Mutating an antibody Fv against a Methanococcales cation antiporter

The target is a cation antiporter from Methanococcales: MRLLATIGYLAVLIKAITESWVDVVRRSINGKIEPQIIEMESIIENPTGLILLSWSITATPGTLVIDLLPEERKLKVAVISPRSREDIVPFEPYIKKMFD

The starting Fv, numbered sequentially along each chain: VH: EVQLVESGAEVKKPGSSVKVSCKASGYIFLMYSIHWVRQAPGQGLEWMGGINPAYEKAYYAQKFQGRVTITADESTSTAYMELSSLRSEDTAVYYCARHDYYAGGAFSVWGQGTTVTVSS VL: QSALTQPASVSGSLGQSVTISCTGTSSDDGKYFYVSWYQQHPGKAPNLMIYEDNRASGVSNRFSGSKSGNTASLTISGLQAEDEADYYCSSEADDNLWVFGGGTKLTVL

Predicted structure:
């Protein structure tokens, strides 16, 4: 169970980093950015899982966690341009399966 | 090649339910959400709901809350939409569509559509 | 609160340019979402044309998207007869919730 969730997490993380890297390179060339700070609530309850989520978001080009409120399961995320929640945290369900 | 193939056309009586299938191929099913969009004759597109197979959780438009059930079966790479308590205004073409998680590619791949006719 | 408003119809002559608007409201949590554009010919499934300001694979460079404030625009230059279709915008209204505009019928004169 946790092994499969970990493999899924790594696969989704690699995909997210690759796609975001392509997006950030494109925006660096054309200059089209619209930086925002957004708040979101995670489904992850375990504090270690929330830390991994925060790292994963930050490792993804174009997104950065600037604040983590573990007791409320809330994150503040800086984004280079507007992105859907599924684009910011595609790895969230896998992290939940790993730690919760 | 990424494809979504929907089940065949259906004719239903008012008060019954319909379950439309959407079989996905050409990609890793768990990595993308599947959404359902309908279009009544002569009308626009209406988002009904979607499912993220990795969460095993579905989301629904408020209009359909309580009447629609969206599920996914990883073993067959198939998503399902069931609409209950059918009325004549539910006569429409029902599309499934894949949402790409990245770069604003919202609904990049669509099924061919399933016509559901509710006789009144 | 999220709704996308499009004009019911627009028209233009062959070779000219037209612009279709899509006006929305901010998301409830302060998020801002890009709009995607779909073309639909009669009897066919919608086809993704534009996401944000990017053309989908295989889409002519005659199609372009732009945004100003809460209004996104689809511009079609060099109108051709095949461009006559219905056009829809779509956006994420809230986390995991989506909405389509009412659609715009483009008539090529």

All structures and changes in binding described here are predictions rather than measurements.

1. Problem: In CDR-H2, VH Y55 lies against target I43, E92 and P93 and hydrogen-bonds to E92. What follows from Y to P at position 55? Solution: The mutant is predicted to bind far more weakly than the starting design, and cannot be placed reliably on the target. Proline lacks both the aromatic ring and the hydroxyl, and may also distort the loop.

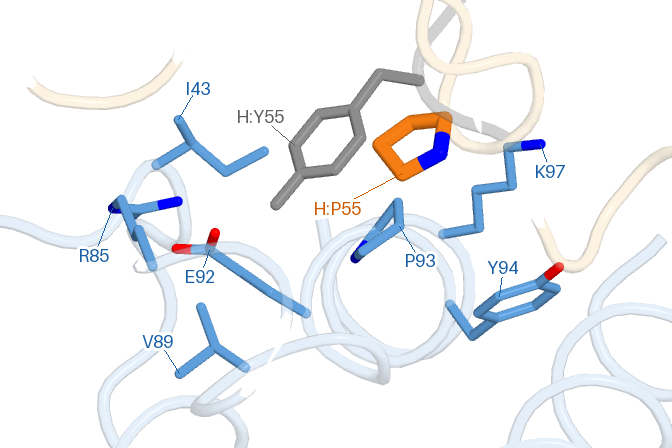
VH Y to P at position 55, overlaid on the earlier pose, with the old side chain gray, the new orange, and target residues including I43, E92 and P93 blue. Here and below, any dashes link polar atoms that lie close in one sampled model; some don't hold up in repeat predictions, and the text doesn't count them.

2. Problem: VH A54 rests on target P93 and Y94. In CDR-H3, VH Y102 meets target E19 and S20, and its backbone hydrogen-bonds to D87. What about A to M at position 54 with Y to N at position 102? Solution: The pair is expected to hurt greatly, and no dependable pose emerges. Crowding by methionine or loss of the ring could be responsible.

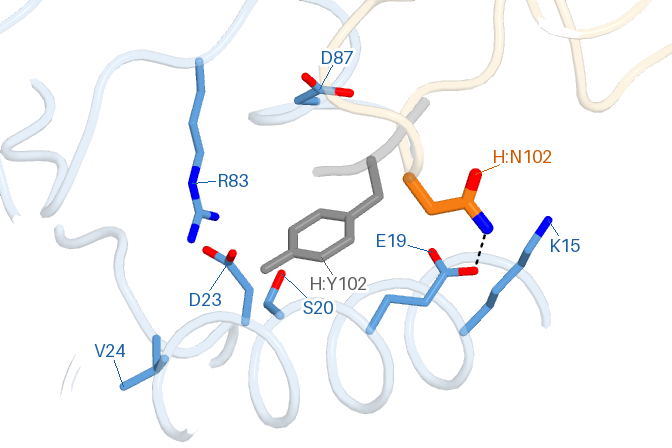
VH Y to N at position 102, with target E19, S20 and D87.

3. Problem: In CDR-L2, VL D53 forms a salt bridge with target K32. What if D to G at position 53 accompanies VH Y to R at position 102, replacing the ring against target E19 and S20? Solution: Predicted binding is weaker. Glycine makes only a backbone hydrogen bond to K32. Arginine still reaches target E19 and D87 but sits near R83, so charge repulsion may add to the cost of the lost salt bridge.

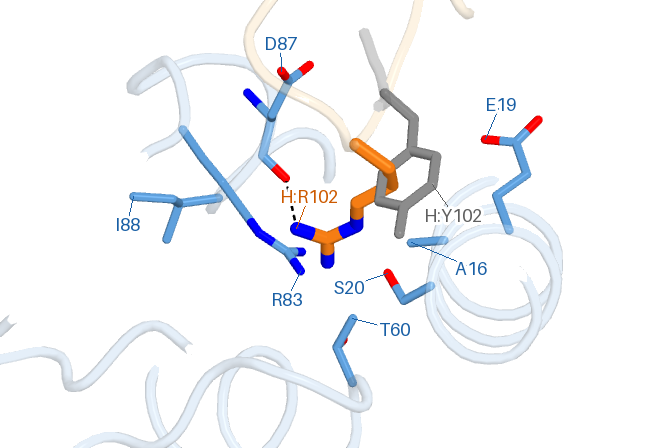
VH Y to R at position 102, with target E19, R83 and D87.

4. Problem: VH G104 in CDR-H3 grazes target D87, while VL N54 in CDR-L2 lies against target R26 and hydrogen-bonds to it. How do G to D at position 104 and N to T at position 54 fare together? Solution: They are expected to hurt. Aspartate finds no lasting partner, threonine hardly reaches R26, and VH Y55 loses its hydrogen bond to target E92. New contacts with target K15 apparently fail to compensate.

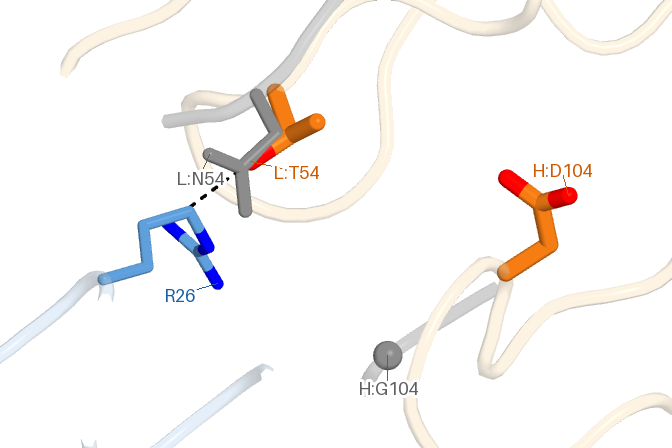
VL N to T at position 54 and VH G to D at position 104, with target R26.

5. Problem: VH N52 in CDR-H2 lightly touches target E86. What does N to K at position 52 do? Solution: The mutant is predicted to bind much more weakly, with no reliable pose. Although its charge complements E86, lysine may be too long for this space.

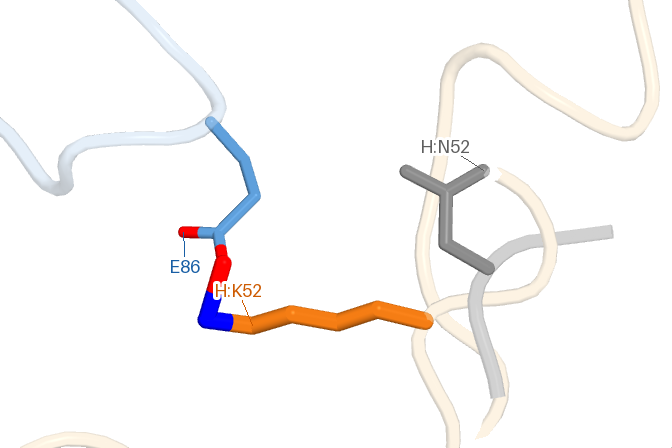
VH N to K at position 52, with target E86.

6. Problem: VL F33 in CDR-L1 has no persistent target contact. What comes of adding a hydroxyl, through F to Y at position 33? Solution: This mutant is predicted to bind more tightly and becomes the running best. The tyrosine settles against target P82. New hydrogen bonds join VL Y34 to target S81, VH Y102 to target S20, and VH Y55 to the target V89 backbone, although CDR-H3 gives up contacts with target E86 and D87. The benefit probably reflects adjustments across the interface as well as the ring meeting proline.

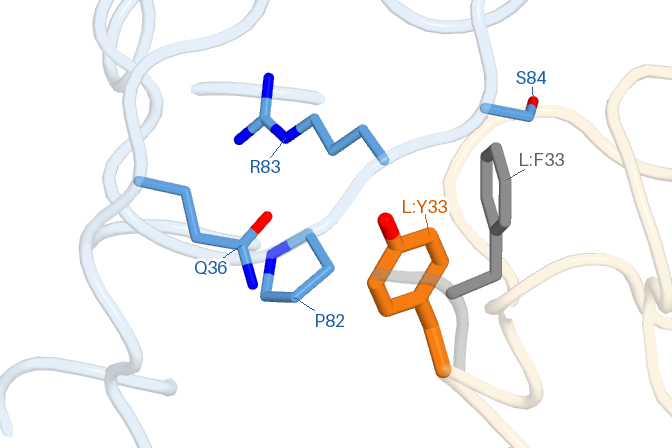
VL F to Y at position 33, with target Q36, P82, R83 and S84.

7. Problem: VL N54 now leans on target R26. How does N to D at position 54 compare? Solution: It is expected to hurt. Aspartate forms a salt bridge with R26, but VL Y34 loses its packing against target R27. The ion pair may not repay that loss and the cost of stripping water from the charges.

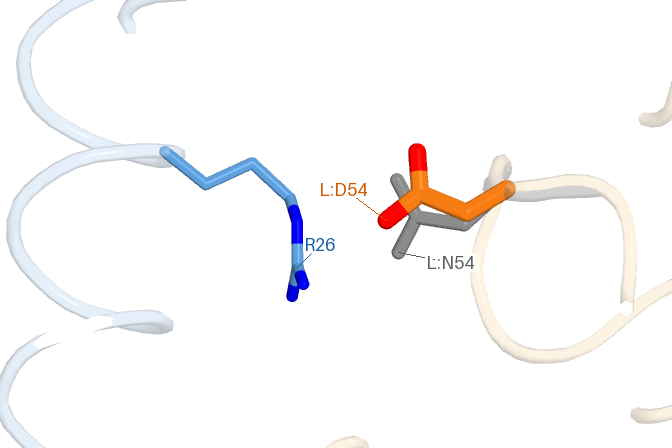
VL N to D at position 54, with target R26.

8. Problem: In CDR-H1, VH L30 brushes target Y94, and VH M31 nestles against target A11, V12 and K15. What about L to W at position 30 with M to Y at position 31? Solution: Predicted binding falls sharply, and the pose is uncertain. Flexible methionine may fit this helix better than a rigid ring, though the bulky tryptophan could also be responsible.

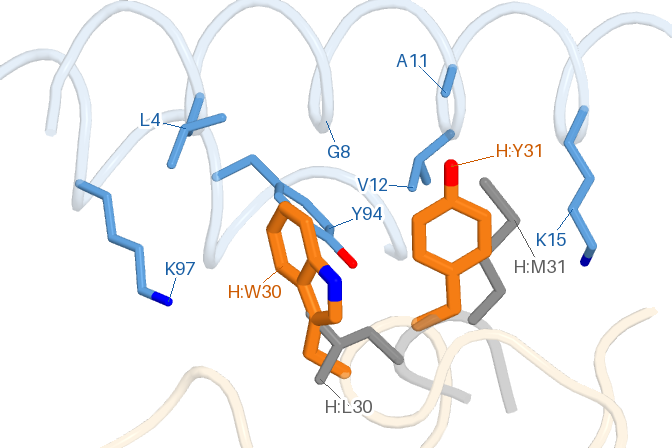
VH L to W at position 30 and M to Y at position 31, with target A11, V12, K15 and Y94.

9. Problem: VH M31 covers that same helical patch, and VH Y102 now contacts target E19, S20, R83 and D87. What follows from M to E at position 31 with Y to Q at position 102? Solution: The mutations are expected to hurt badly, and yield no trustworthy pose. A charge beside nonpolar target A11 and V12 is plausibly costly, as is removing the ring, but their effects cannot be separated.

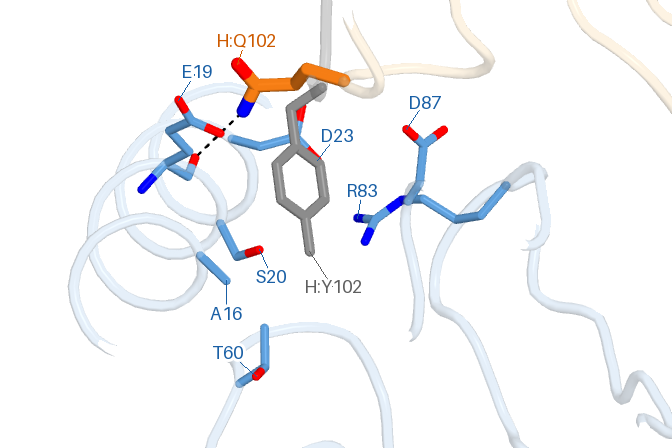
VH Y to Q at position 102, with target E19, S20, R83 and D87.

10. Problem: VH L30 only skims target Y94. What does L to D at position 30 do alone? Solution: Predicted binding is essentially unchanged, and the running best keeps leucine. Aspartate skims Y94 too, suggesting that this position contributes little. Elsewhere, VL Y34 loses its contacts with target R27 and trades its hydrogen bond to S81 for packing.

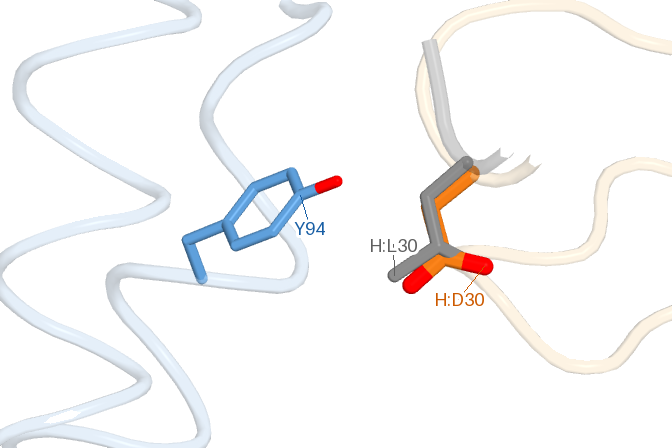
VH L to D at position 30, with target Y94.

11. Problem: VH Y55 now lies against target I43, E86, E92 and P93, and hydrogen-bonds to R85, E92 and the V89 backbone. What happens with Y to L at position 55? Solution: The mutant is predicted to bind far more weakly. Leucine retains only I43 and P93, the pose shifts, and VH N52 loses its hold on target E86. Nonpolar bulk apparently cannot replace a ring that also carries a hydrogen-bonding hydroxyl.

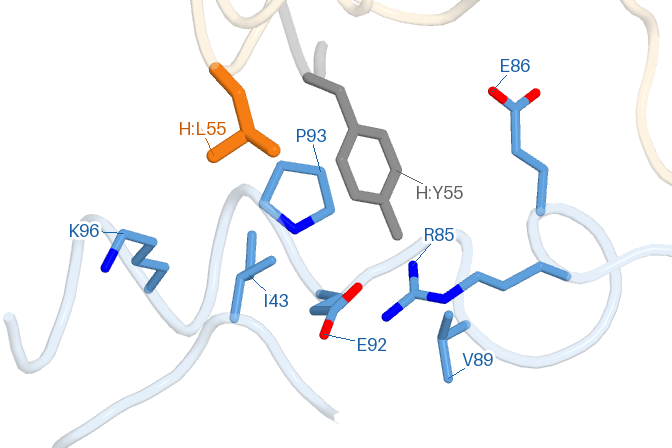
VH Y to L at position 55, with target I43, R85, E92 and P93.

12. Problem: VL Y34 in CDR-L1 hydrogen-bonds to target R27, S81 and the P82 backbone, while VL N54 rests on target R26. How do Y to G at position 34 and N to S at position 54 fare? Solution: Much weaker binding is predicted. Serine hydrogen-bonds to R26, but glycine holds no lasting contact and the Fv shifts. Removing the well-connected tyrosine is the likelier cause, though neither mutation is tested alone.

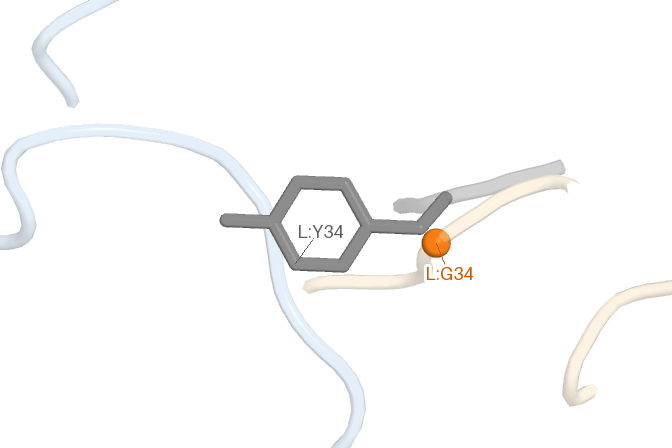
VL Y to G at position 34, with the old binder overlaid on the new pose.

13. Problem: VH L30 grazes target Y94, and VH Y55 holds its network around target E92. What about L to M at position 30 with Y to T at position 55? Solution: The pair is expected to hurt. Methionine scarcely reaches Y94, and threonine touches only target P93. Threonine has a hydroxyl, but is probably too short to deliver it to tyrosine's partners.

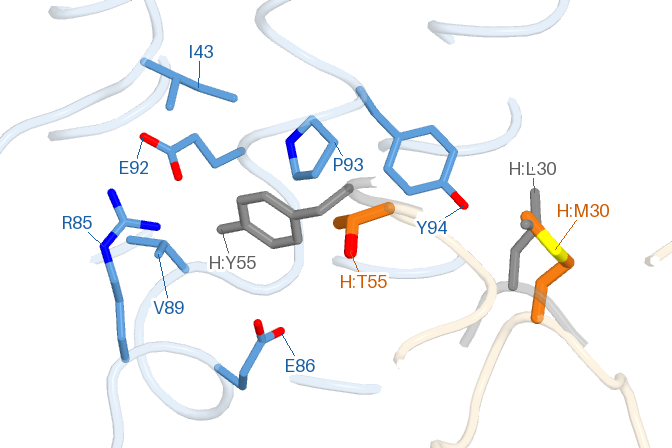
VH L to M at position 30 and Y to T at position 55, with target E92, P93 and Y94.

14. Problem: Neither VH A58 in CDR-H2 nor VH A103 in CDR-H3 steadily touches the target. What comes of A to T at position 58 with A to F at position 103? Solution: The mutant is predicted to bind more tightly, and both mutations join the running best. Neither new side chain makes a lasting target contact. However, VH Y59 gains packing against target E86, VL Y51 against target R26, and VH Y102 exchanges target S20 and R83 for V22. The effect seems indirect, perhaps through reshaped loops, and cannot be assigned to either mutation.

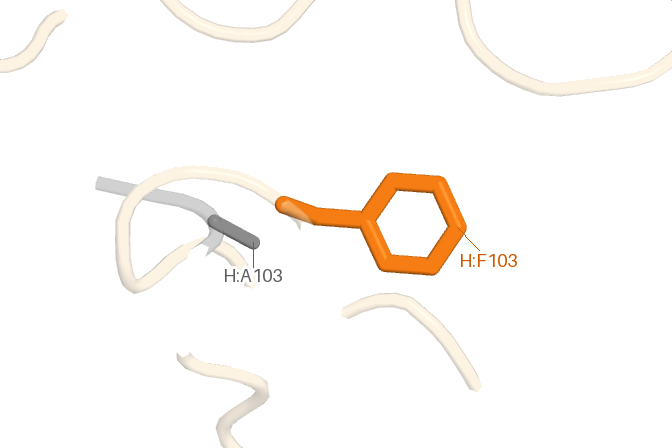
VH A to F at position 103.

15. Problem: VL N54 now only brushes target R26 and N30. What does N to D at position 54 do in this setting? Solution: Again it is expected to hurt. The salt bridge with R26 forms, but VL Y51 loses its packing on that arginine. In both settings, the ion pair seems to come at the expense of a tyrosine contact.

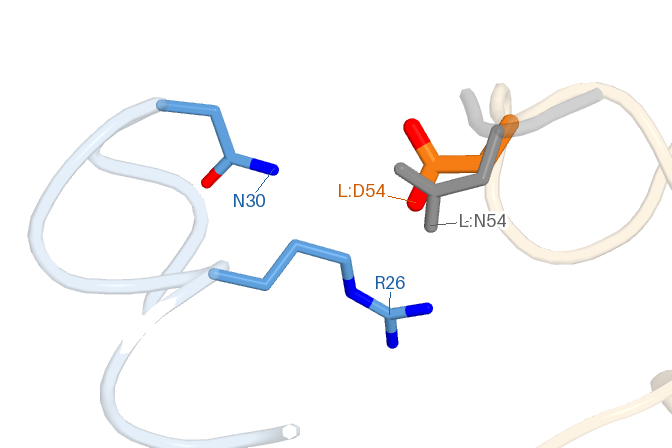
VL N to D at position 54, with target R26 and N30.

16. Problem: In CDR-L3, VL E92 lightly touches target S84, and VL N96 skims target S84 and E86. What about E to Y at position 92 with N to R at position 96? Solution: Predicted binding is far weaker. Tyrosine lies against S84, but arginine finds no steady partner. VH N52 and Y55 lose packing against target E86, and VL Y51 loses its hydrogen bond to target R26, suggesting that the larger residues disturb the wider interface.

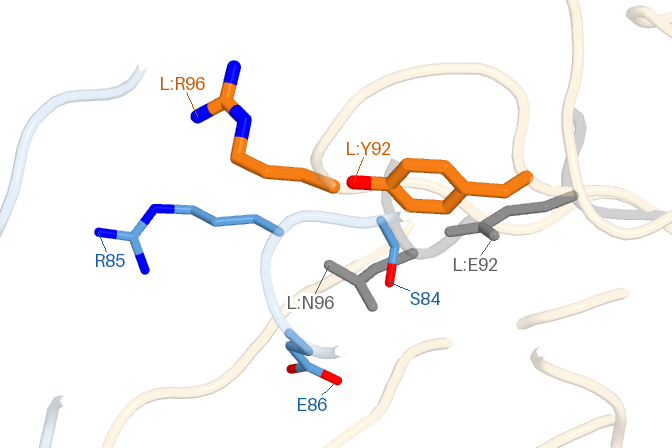
VL E to Y at position 92 and N to R at position 96, with target S84, R85 and E86.

The overall best is mutant 14, predicted to bind far more tightly than the start, with a confidently modelled interface. It carries VL F to Y at position 33, VH A to T at position 58 and VH A to F at position 103.

Its sequence: VH: EVQLVESGAEVKKPGSSVKVSCKASGYIFLMYSIHWVRQAPGQGLEWMGGINPAYEKTYYAQKFQGRVTITADESTSTAYMELSSLRSEDTAVYYCARHDYYFGGAFSVWGQGTTVTVSS VL: QSALTQPASVSGSLGQSVTISCTGTSSDDGKYYYVSWYQQHPGKAPNLMIYEDNRASGVSNRFSGSKSGNTASLTISGLQAEDEADYYCSSEADDNLWVFGGGTKLTVL

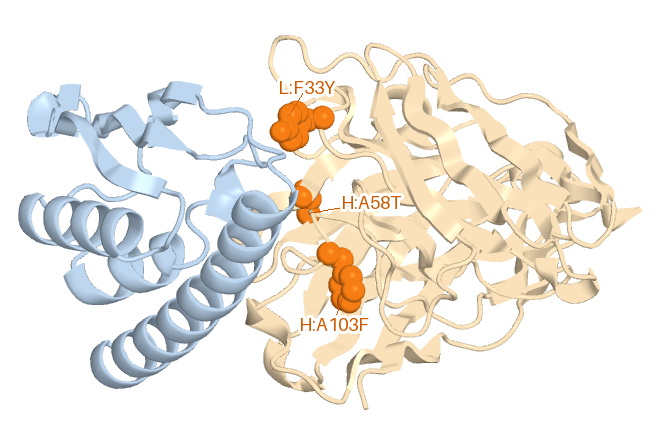
The final complex, with the target pale blue, the binder pale orange and the mutated side chains as orange spheres.

What does this target want from a binder? The predictions favor tyrosines that combine packing with hydrogen bonds. The clearest case is VH Y55, beside target I43, E92 and P93. VL Y33 is favored over phenylalanine at target P82, while paired mutations suggest keeping VH Y102 against the target helix bearing E19, and VL Y34 between target R27 and P82.

Around these rings, the preferred model has flexible, nonpolar VH M31 on target A11 and V12, small VH A54 at target Y94, and compact, polar VH N52 at target E86. Acidic VL E52 and D53 pair with target R27 and K32, respectively, and VH T58 and F103 together appear to help indirectly. The predictions argue against shrinking the interface tyrosines, placing lysine at VH 52 or aspartate at VL 54, and introducing the bulky pairs tried in CDR-H1 and CDR-L3. A nearby opposite charge is not enough to make a charged residue favorable.